# Replacements in a minibinder against a GCN5-related N-acetyltransferase

Target, from Microcella alkaliphila: MTYEVRTATAGDATVPTQRIAVAERDAEIIGFASSGPPLDESDRATGAGRQLYTLYVLAEHHGTGIGQQLLDAVVTDEDDTVRWVAKRNPRAQAFYRRNGFRFDGTVKPDDRVPTFLEARMVRIAE

Starting binder, 66 residues: MKVIKVEKLSEEQVYDMFRQLRMAKKKAGSKKDKDEFFELFRQIMLLLKISGGEEYLDEIKQILKD

Modelled complex:
């Protein structure tokens, strides 16, 4: 299954290009990912046309390659992509760095928990 | 294990994620476990919002309170 939703255009407020993937084992969810157009104007200003909204794998399934499969399911090598990652999560940061993401120097507090800092990473297609 | 691309989440998939979230909450004794629960909660919330699953938002918020 390889569906892409239509890309939103100027004047078309309701055509999102979201991509969603789930990872399953024995019909049970063990992870998920999603991507789509950047949500904030500041993220759009990076020039990236896609944001990795979610990428999650249950801890007992880390190190199995599922995270890579999920990323590849929602982001192609041709997508310039922005991702916000927790500053206190070095495992996730290393994963994104291996995938060509680099910090752009932007840090913000989490909307809900201001002492929880997130840093923005960007991957630009070669 | 397999990765499946979907256009929207099925009800079964949503409730399976909620089951995982409840398990993470029940396990959450250490600071690390609590951070992992909160991260899972944040990501499921966002996934529901972007995928048209707004009808489930009150229910996931109830999991946070239980």
């Amino acid at each position: 299954m390889t569906y892409e939703v239509r890309t939103a255009t100027a004047g078309d407020a309701t055509v999102p290009t979201q991509r969603i993937a789930v990872a399953e084992r024995d019909a049970e969810i063990i992870g998920f990912a999603s991507s789509g157009p950047p949500l904030d104007e500041s993220d759009r200003a990076t020039g990236a046309g896609r944001q990795l909204y979610t990428l999650y794998v249950l801890a007992e399934h880390h190190g199995t390659g599922i995270g890579q499969q999920l990323l590849d399911a929602v982001v192609t090598d041709e997508d310039d992509t922005v991702r916000w990652v927790a500053k206190r999560n070095p495992r996730a940061q290393a994963f994104y760095r291996r995938n060509g993401f680099r910090f752009d120097g932007t840090v913000k507090p989490d909307d809900r928990v201001p002492t929880f800092l997130e840093a923005r990473m960007v991957r630009i297609a070669e | 294990m397999k990765v499946i691309k979907v256009e929207k989440l099925s009800e079964e998939q949503v409730y399976d994620m909620f089951r995982q979230l409840r398990m993470a909450k029940k396990k959450a004794g250490s600071k690390k476990d609590k951070d992992e629960f909160f991260e899972l909660f944040r990501q499921i919330m966002l996934l529901l919002k972007i995928s048209g699953g707004e009808e489930y938002l009150d229910e996931i918020k109830q999991i946070l309170k239980d």

The binder's first strand pairs with the target strand running from I20 to E24. Its first helix lies by target E28 and I29, while its second crosses target F32, Y53, T54 and Y56 and reaches the loop bearing D110 and R112. All structures and binding effects here are computed, not measured.

Each trial makes replacements in the binder and is compared with the best design so far, initially the starting sequence.

## The strand and the second helix

Trial 1. What does I4K+I50V do?

Prediction: The pair is predicted to be neutral and is not kept. Binder K4 retains the backbone hydrogen bond to target V22 and adds a salt bridge to E24. The shorter V50 still touches target Y53 but loses its packing and backbone hydrogen bond with Q18, so gain and loss may cancel.

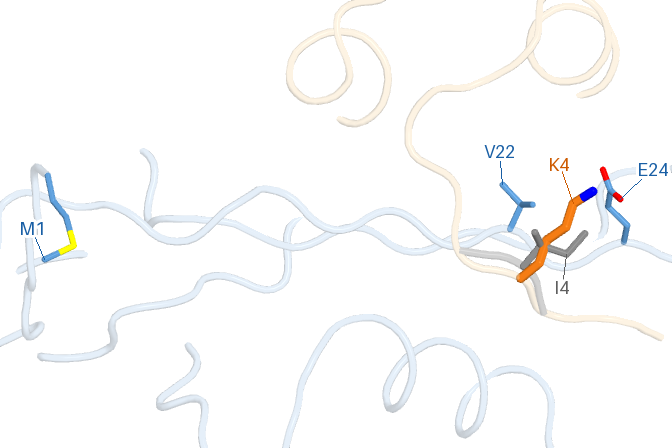
I4K near target V22 and E24, with the old side chain gray, the new one orange and target residues blue. The close-ups each come from a single predicted structure, whose polar contacts are dashed; only those that persist from model to model count as bonds in the text.

Trial 2. How does K5Y+F38L fare?

Prediction: It is expected to hurt and is dropped. Binder position 5 leaves target A73 for R6, T7 and A8. In the second helix, F38 lies against target R112 and V113, whereas leucine only grazes V113. Losing the ring's broad surface could matter, though either replacement may be responsible.

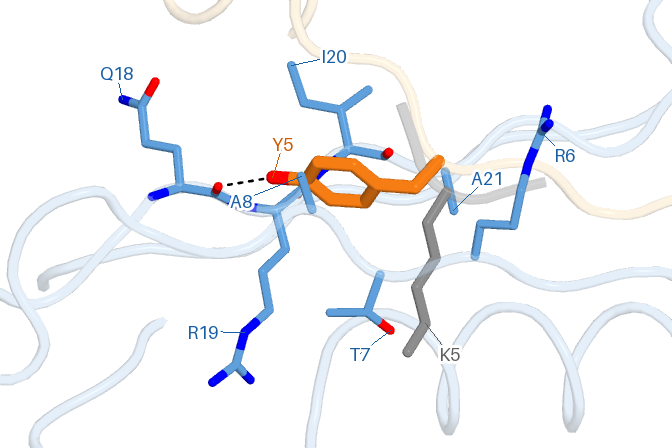
K5Y with target R6, T7, A8 and I20.

Trial 3. What follows from K5S+L46S?

Prediction: The predicted effect is negative, so neither is retained. Binder K5 rests on target A73, and L46 on Y53 and T54. The serines make only glancing contact, S5 with target I20 and A21 and S46 with Y53 and T54. The likely cost is lost nonpolar packing.

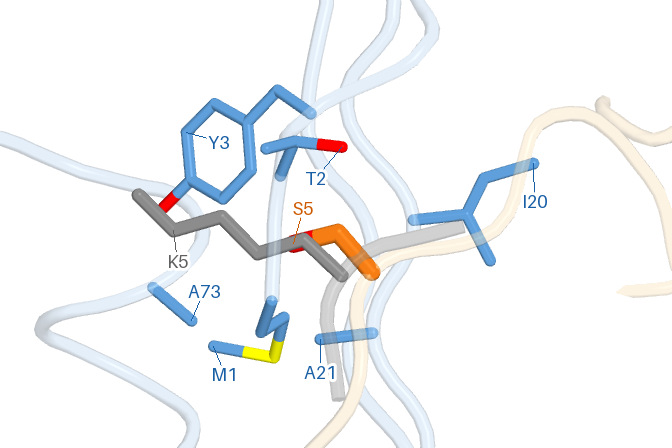
K5S with target I20, A21 and A73.

## The helical face

Trial 4. What happens with Q43L+L46Y?

Prediction: The pair is predicted to be strongly deleterious and is discarded. Binder Q43 normally contacts target F32 and T54 and hydrogen-bonds to the L55 backbone, which a leucine side chain cannot do. Tyrosine also needs more room than L46. The variant has no reliably modelled binding position, so its contacts cannot identify the cause.

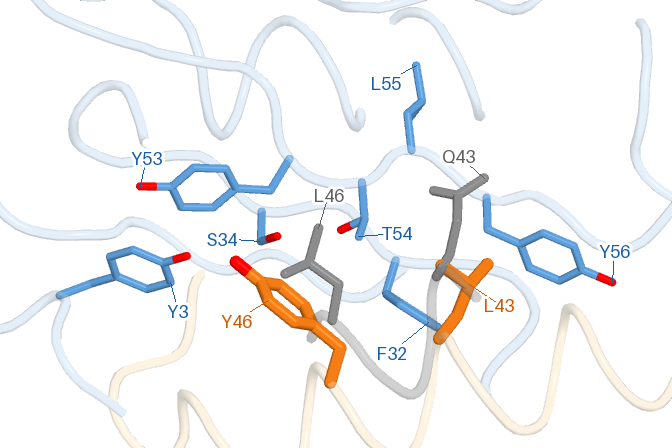
Q43L+L46Y with target F32, Y53, T54 and L55.

Trial 5. How does Q20M+L40V compare?

Prediction: It is predicted to be harmless but no better, and is not adopted. In the binder's first helix, Q20 touches only target L58, while the flexible, nonpolar M20 also reaches I29, I30, F32 and Y56. Binder V40 keeps target Y56 but gives up F32, possibly offsetting that gain.

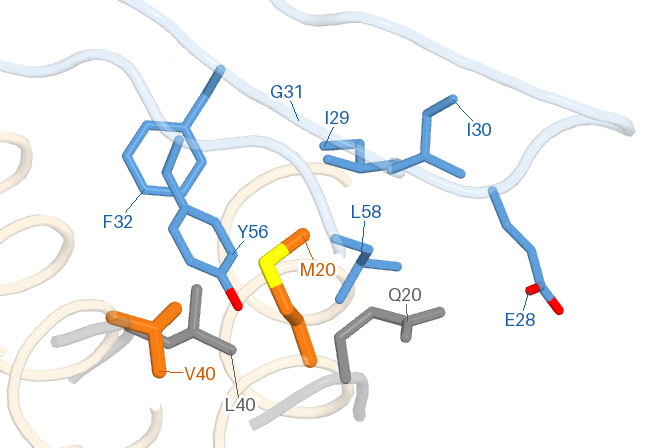
Q20M+L40V with target I29, I30, F32, Y56 and L58.

Trial 6. What is the effect of K2H+L46F?

Prediction: It is predicted to diminish binding and is set aside. Binder H2 preserves the backbone bond to target E24. F46 keeps target Y53 and T54 and adds L39, but binder I4 loses its packing on target E24, and F38 on V113. These contacts leave the cause unclear. Still, smaller and larger residues at 46 have both appeared in losing pairs, suggesting that leucine fits well.

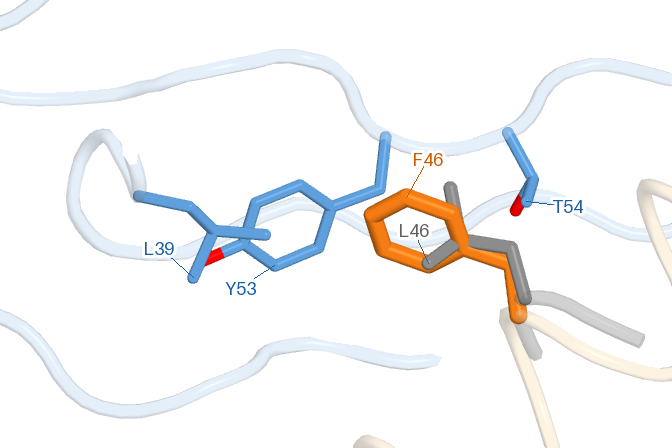
L46F with target L39, Y53 and T54.

## The strand beside the target helix

Trial 7. What comes of V3I+I50V?

Prediction: The predicted effect is negligible, and the pair is not kept. Binder I3 meets the same target residues as valine, A23, Q69 and L70, so its extra carbon finds no new partner. V50 again keeps target Y53 and loses Q18.

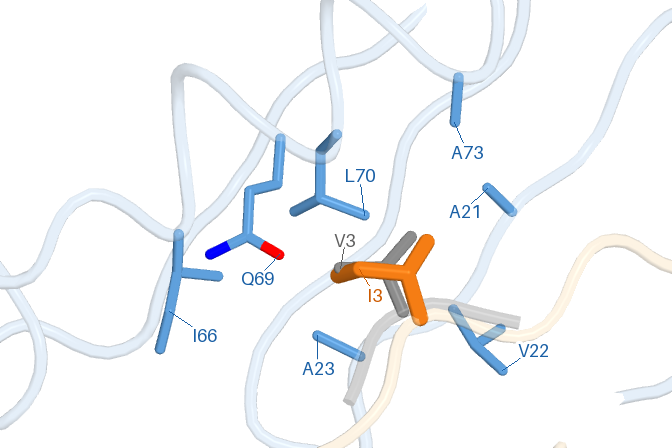
V3I with target A23, Q69 and L70.

Trial 8. And V3L+I4K?

Prediction: This pair is predicted to be neutral, leaving the starting design in place. Binder L3 contacts target Q69 and L70 but not A23, and K4 again forms a salt bridge with E24. Both positions appear tolerant of these side chains while strand pairing persists.

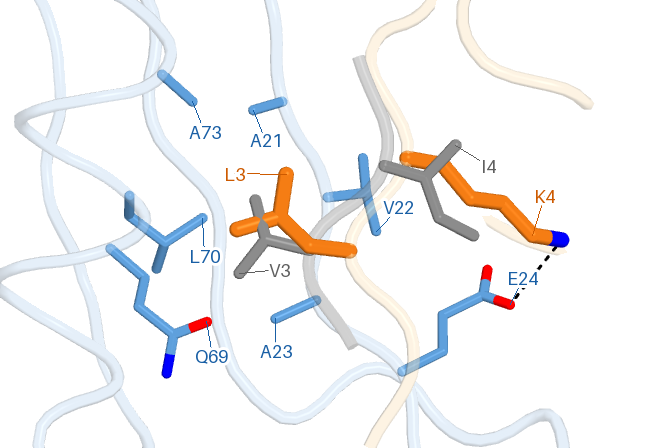
V3L+I4K with target V22, E24, Q69 and L70.

## The charged rims and the first helix

Trial 9. What does D16S+R42K do?

Prediction: It is predicted to be beneficial and becomes the best design so far. Binder D16 places a negative charge against target E28. Serine removes that charge, hydrogen-bonds to E28 and keeps the bond to the I29 backbone. Binder K42 retains arginine's salt bridge to target D110, though not to E118 in this model. Binder K31 also no longer lies near the like-charged target R88. Relief of repulsion is a plausible explanation, but neither replacement is tested alone.

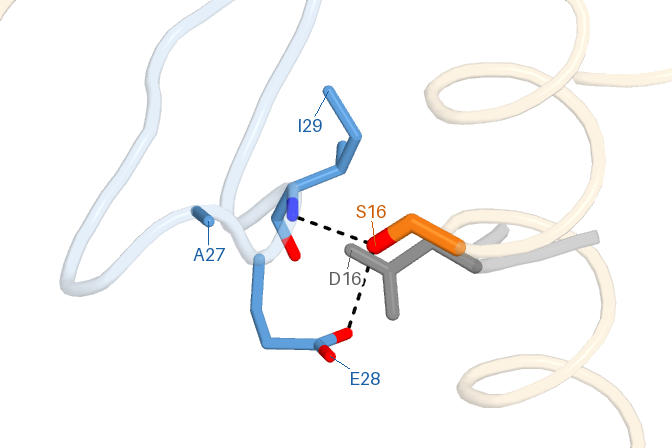
D16S with target E28 and I29.

Trial 10. How does M17L+F38H fare?

Prediction: No appreciable change is expected, and neither is carried forward. Binder L17 covers target I29 and F32 as methionine does. H38 loses phenylalanine's contact with target R112 and finds no stable partner, suggesting that this contact is dispensable here.

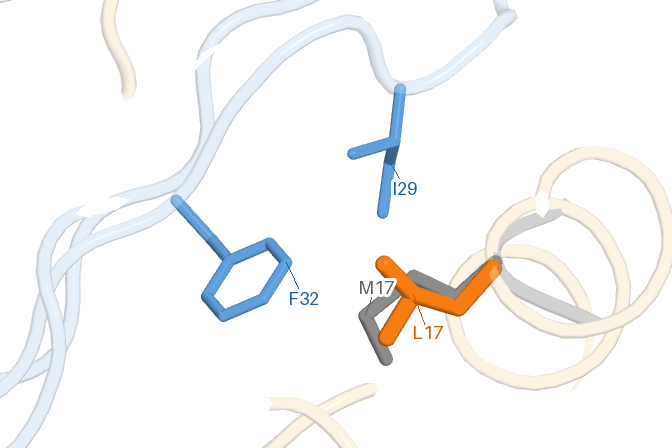
M17L with target I29 and F32.

Trial 11. What happens with Q20M+K61E?

Prediction: The pair is predicted to boost binding and joins D16S+R42K in the best design so far. Binder M20 extends beyond target L58 to I29, I30 and Y56. In the third helix, K61 has no lasting target contact, whereas E61 forms a salt bridge with target R112. Binder F38 also gains contact with target D110, V113 and F116. Nonpolar packing and charge pairing may both contribute. Since Q20M was neutral alongside L40V, it cannot be credited alone.

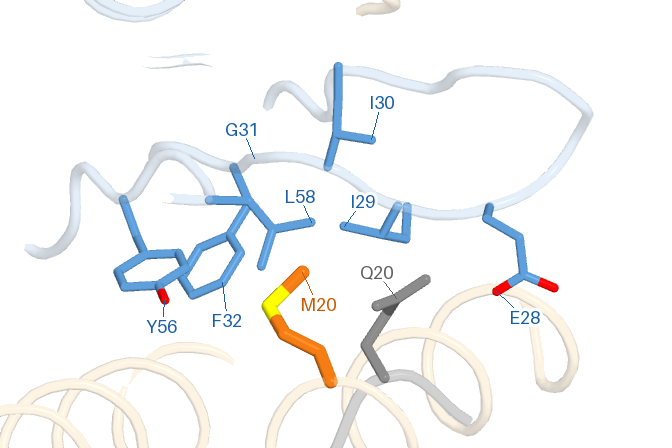
Q20M with target I29, I30, Y56 and L58.

## The strand edge and the R112 loop

Trial 12. What follows from K2S+K5M?

Prediction: It is predicted to be neutral and is not retained. Binder S2 keeps the bond to target E24, which is made by the backbone. M5 adds target R19, I20 and A21 to the A73 contact, while binder I50 loses its packing on target Q18 and I20.

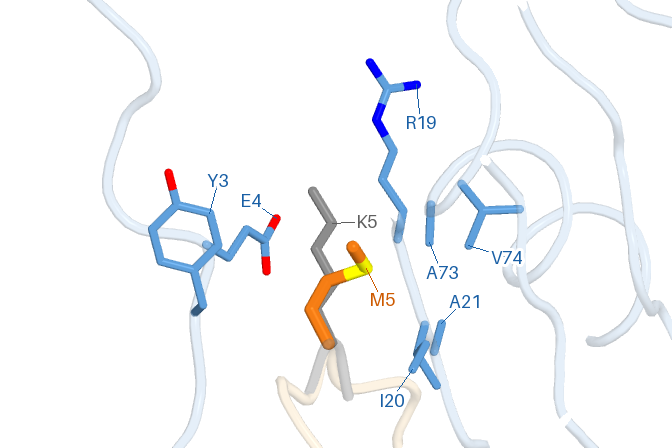
K5M with target R19, I20, A21 and A73.

Trial 13. How does K5M+M45R compare?

Prediction: The predicted effect is again negligible, so the best design so far stands. Binder M5 makes the same broader contacts. M45 only brushes target R112, and arginine brings a like charge close to it. Repulsion could mask a packing gain, although neither trial with K5M shows a benefit.

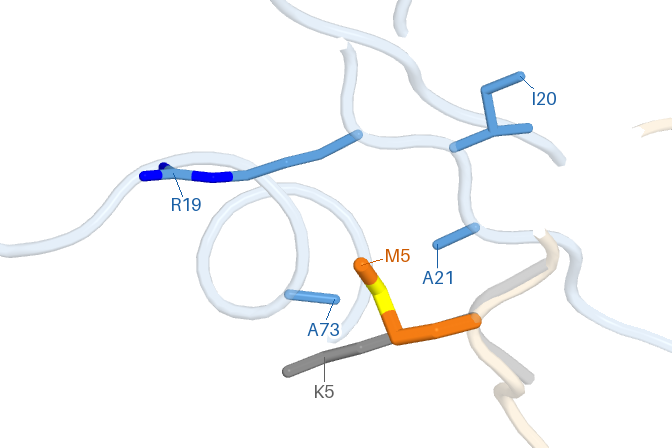
K5M beside target R19, I20, A21 and A73.

Trial 14. What is the effect of F38Y+Q43L?

Prediction: It is predicted to be harmless, without enough gain to be kept. Binder Y38 preserves phenylalanine's loop contacts and adds a hydrogen bond to target D110. L43 loses glutamine's bonds to target R83 and the L55 backbone, but keeps F32 and T54 and adds Y56. This tolerance points toward L46Y as the trouble in trial 4, though the surrounding sequence differs.

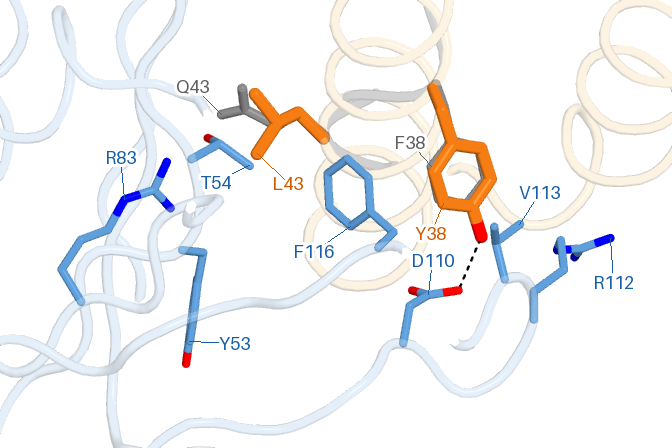
F38Y+Q43L with target T54, R83, D110, R112 and F116.

## The paired strands and the nonpolar center

Trial 15. What comes of K2W+V6K?

Prediction: The pair is predicted to be harmful and is dropped. Binder K2 and V6 make backbone hydrogen bonds to target E24 and I20, and both bonds disappear. W2 instead lies against target Y3, E4, V5, A21 and L70, while K6 touches A8. The strand appears displaced, and its new contacts seemingly do not make up for the lost pairing.

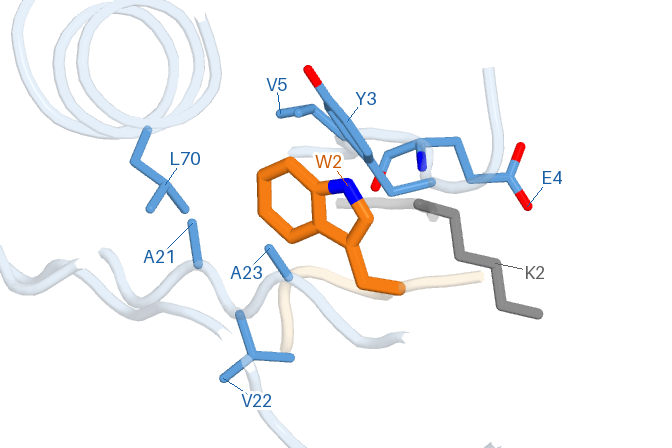
K2W with target Y3, E4, V5, A21 and L70, the old binder being overlaid on the new pose.

Trial 16. What does D35M+L47Y do?

Prediction: It is expected to hurt substantially and is discarded. Binder M35 rests on target R88 and F116, which aspartate only skims. L47 spans target I20 and F32, but Y47 keeps only I20, and binder I50 loses its own contact with I20. A bulky, hydroxyl-bearing ring probably suits this nonpolar spot poorly, though D35M may share the blame.

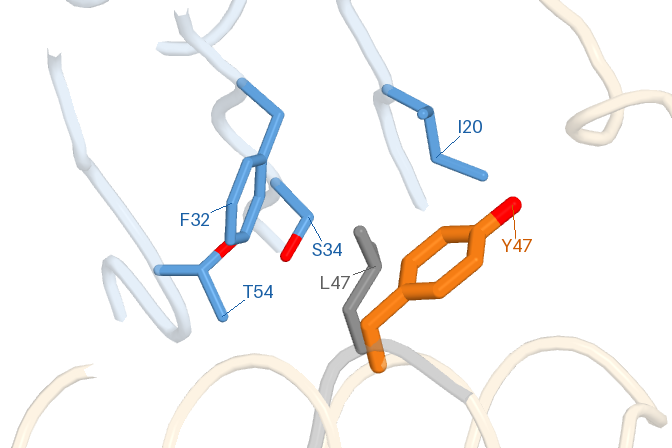
L47Y with target I20, F32, S34 and T54.

## The resulting interface

The best design overall carries D16S+Q20M+R42K+K61E and is predicted to bind far better than the start, with a confidently modelled interface.

Final binder: MKVIKVEKLSEEQVYSMFRMLRMAKKKAGSKKDKDEFFELFKQIMLLLKISGGEEYLDEIEQILKD

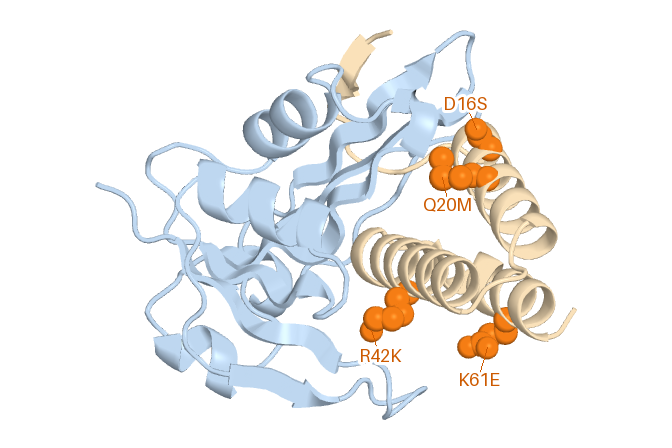
The final complex, with the target pale blue, the binder pale orange and side chains that differ from the start as orange spheres.

## What this target wants

Because replacements come in pairs, preferences at single positions are inferences. The predictions favor an intact strand, with binder positions 2, 4 and 6 making backbone bonds to target E24, V22 and I20. Side chains have some latitude there: position 3 accepts valine, isoleucine or leucine, and position 5 lysine or methionine.

At the center, they favor aliphatic side chains around target I20, I29, F32, Y53 and Y56: methionine or leucine at binder position 17, methionine at 20, leucine at 40, 46 and 47, and isoleucine at 44. Valine is tolerated at 40 and 50. Position 43 accepts glutamine, or leucine alongside Y38.

At the rims, they favor complementary polar groups: an uncharged hydrogen-bond donor at binder position 16 beside target E28, a positive residue at 42 by D110 and E118, and a negative one at 61 by R112. Phenylalanine or tyrosine at 38 covers the adjoining loop.

They argue against aromatic rings at binder positions 46 and 47, shrinking 5 and 46 together to serine, and replacements that disrupt strand pairing. Additional contacts alone do not ensure better predicted binding.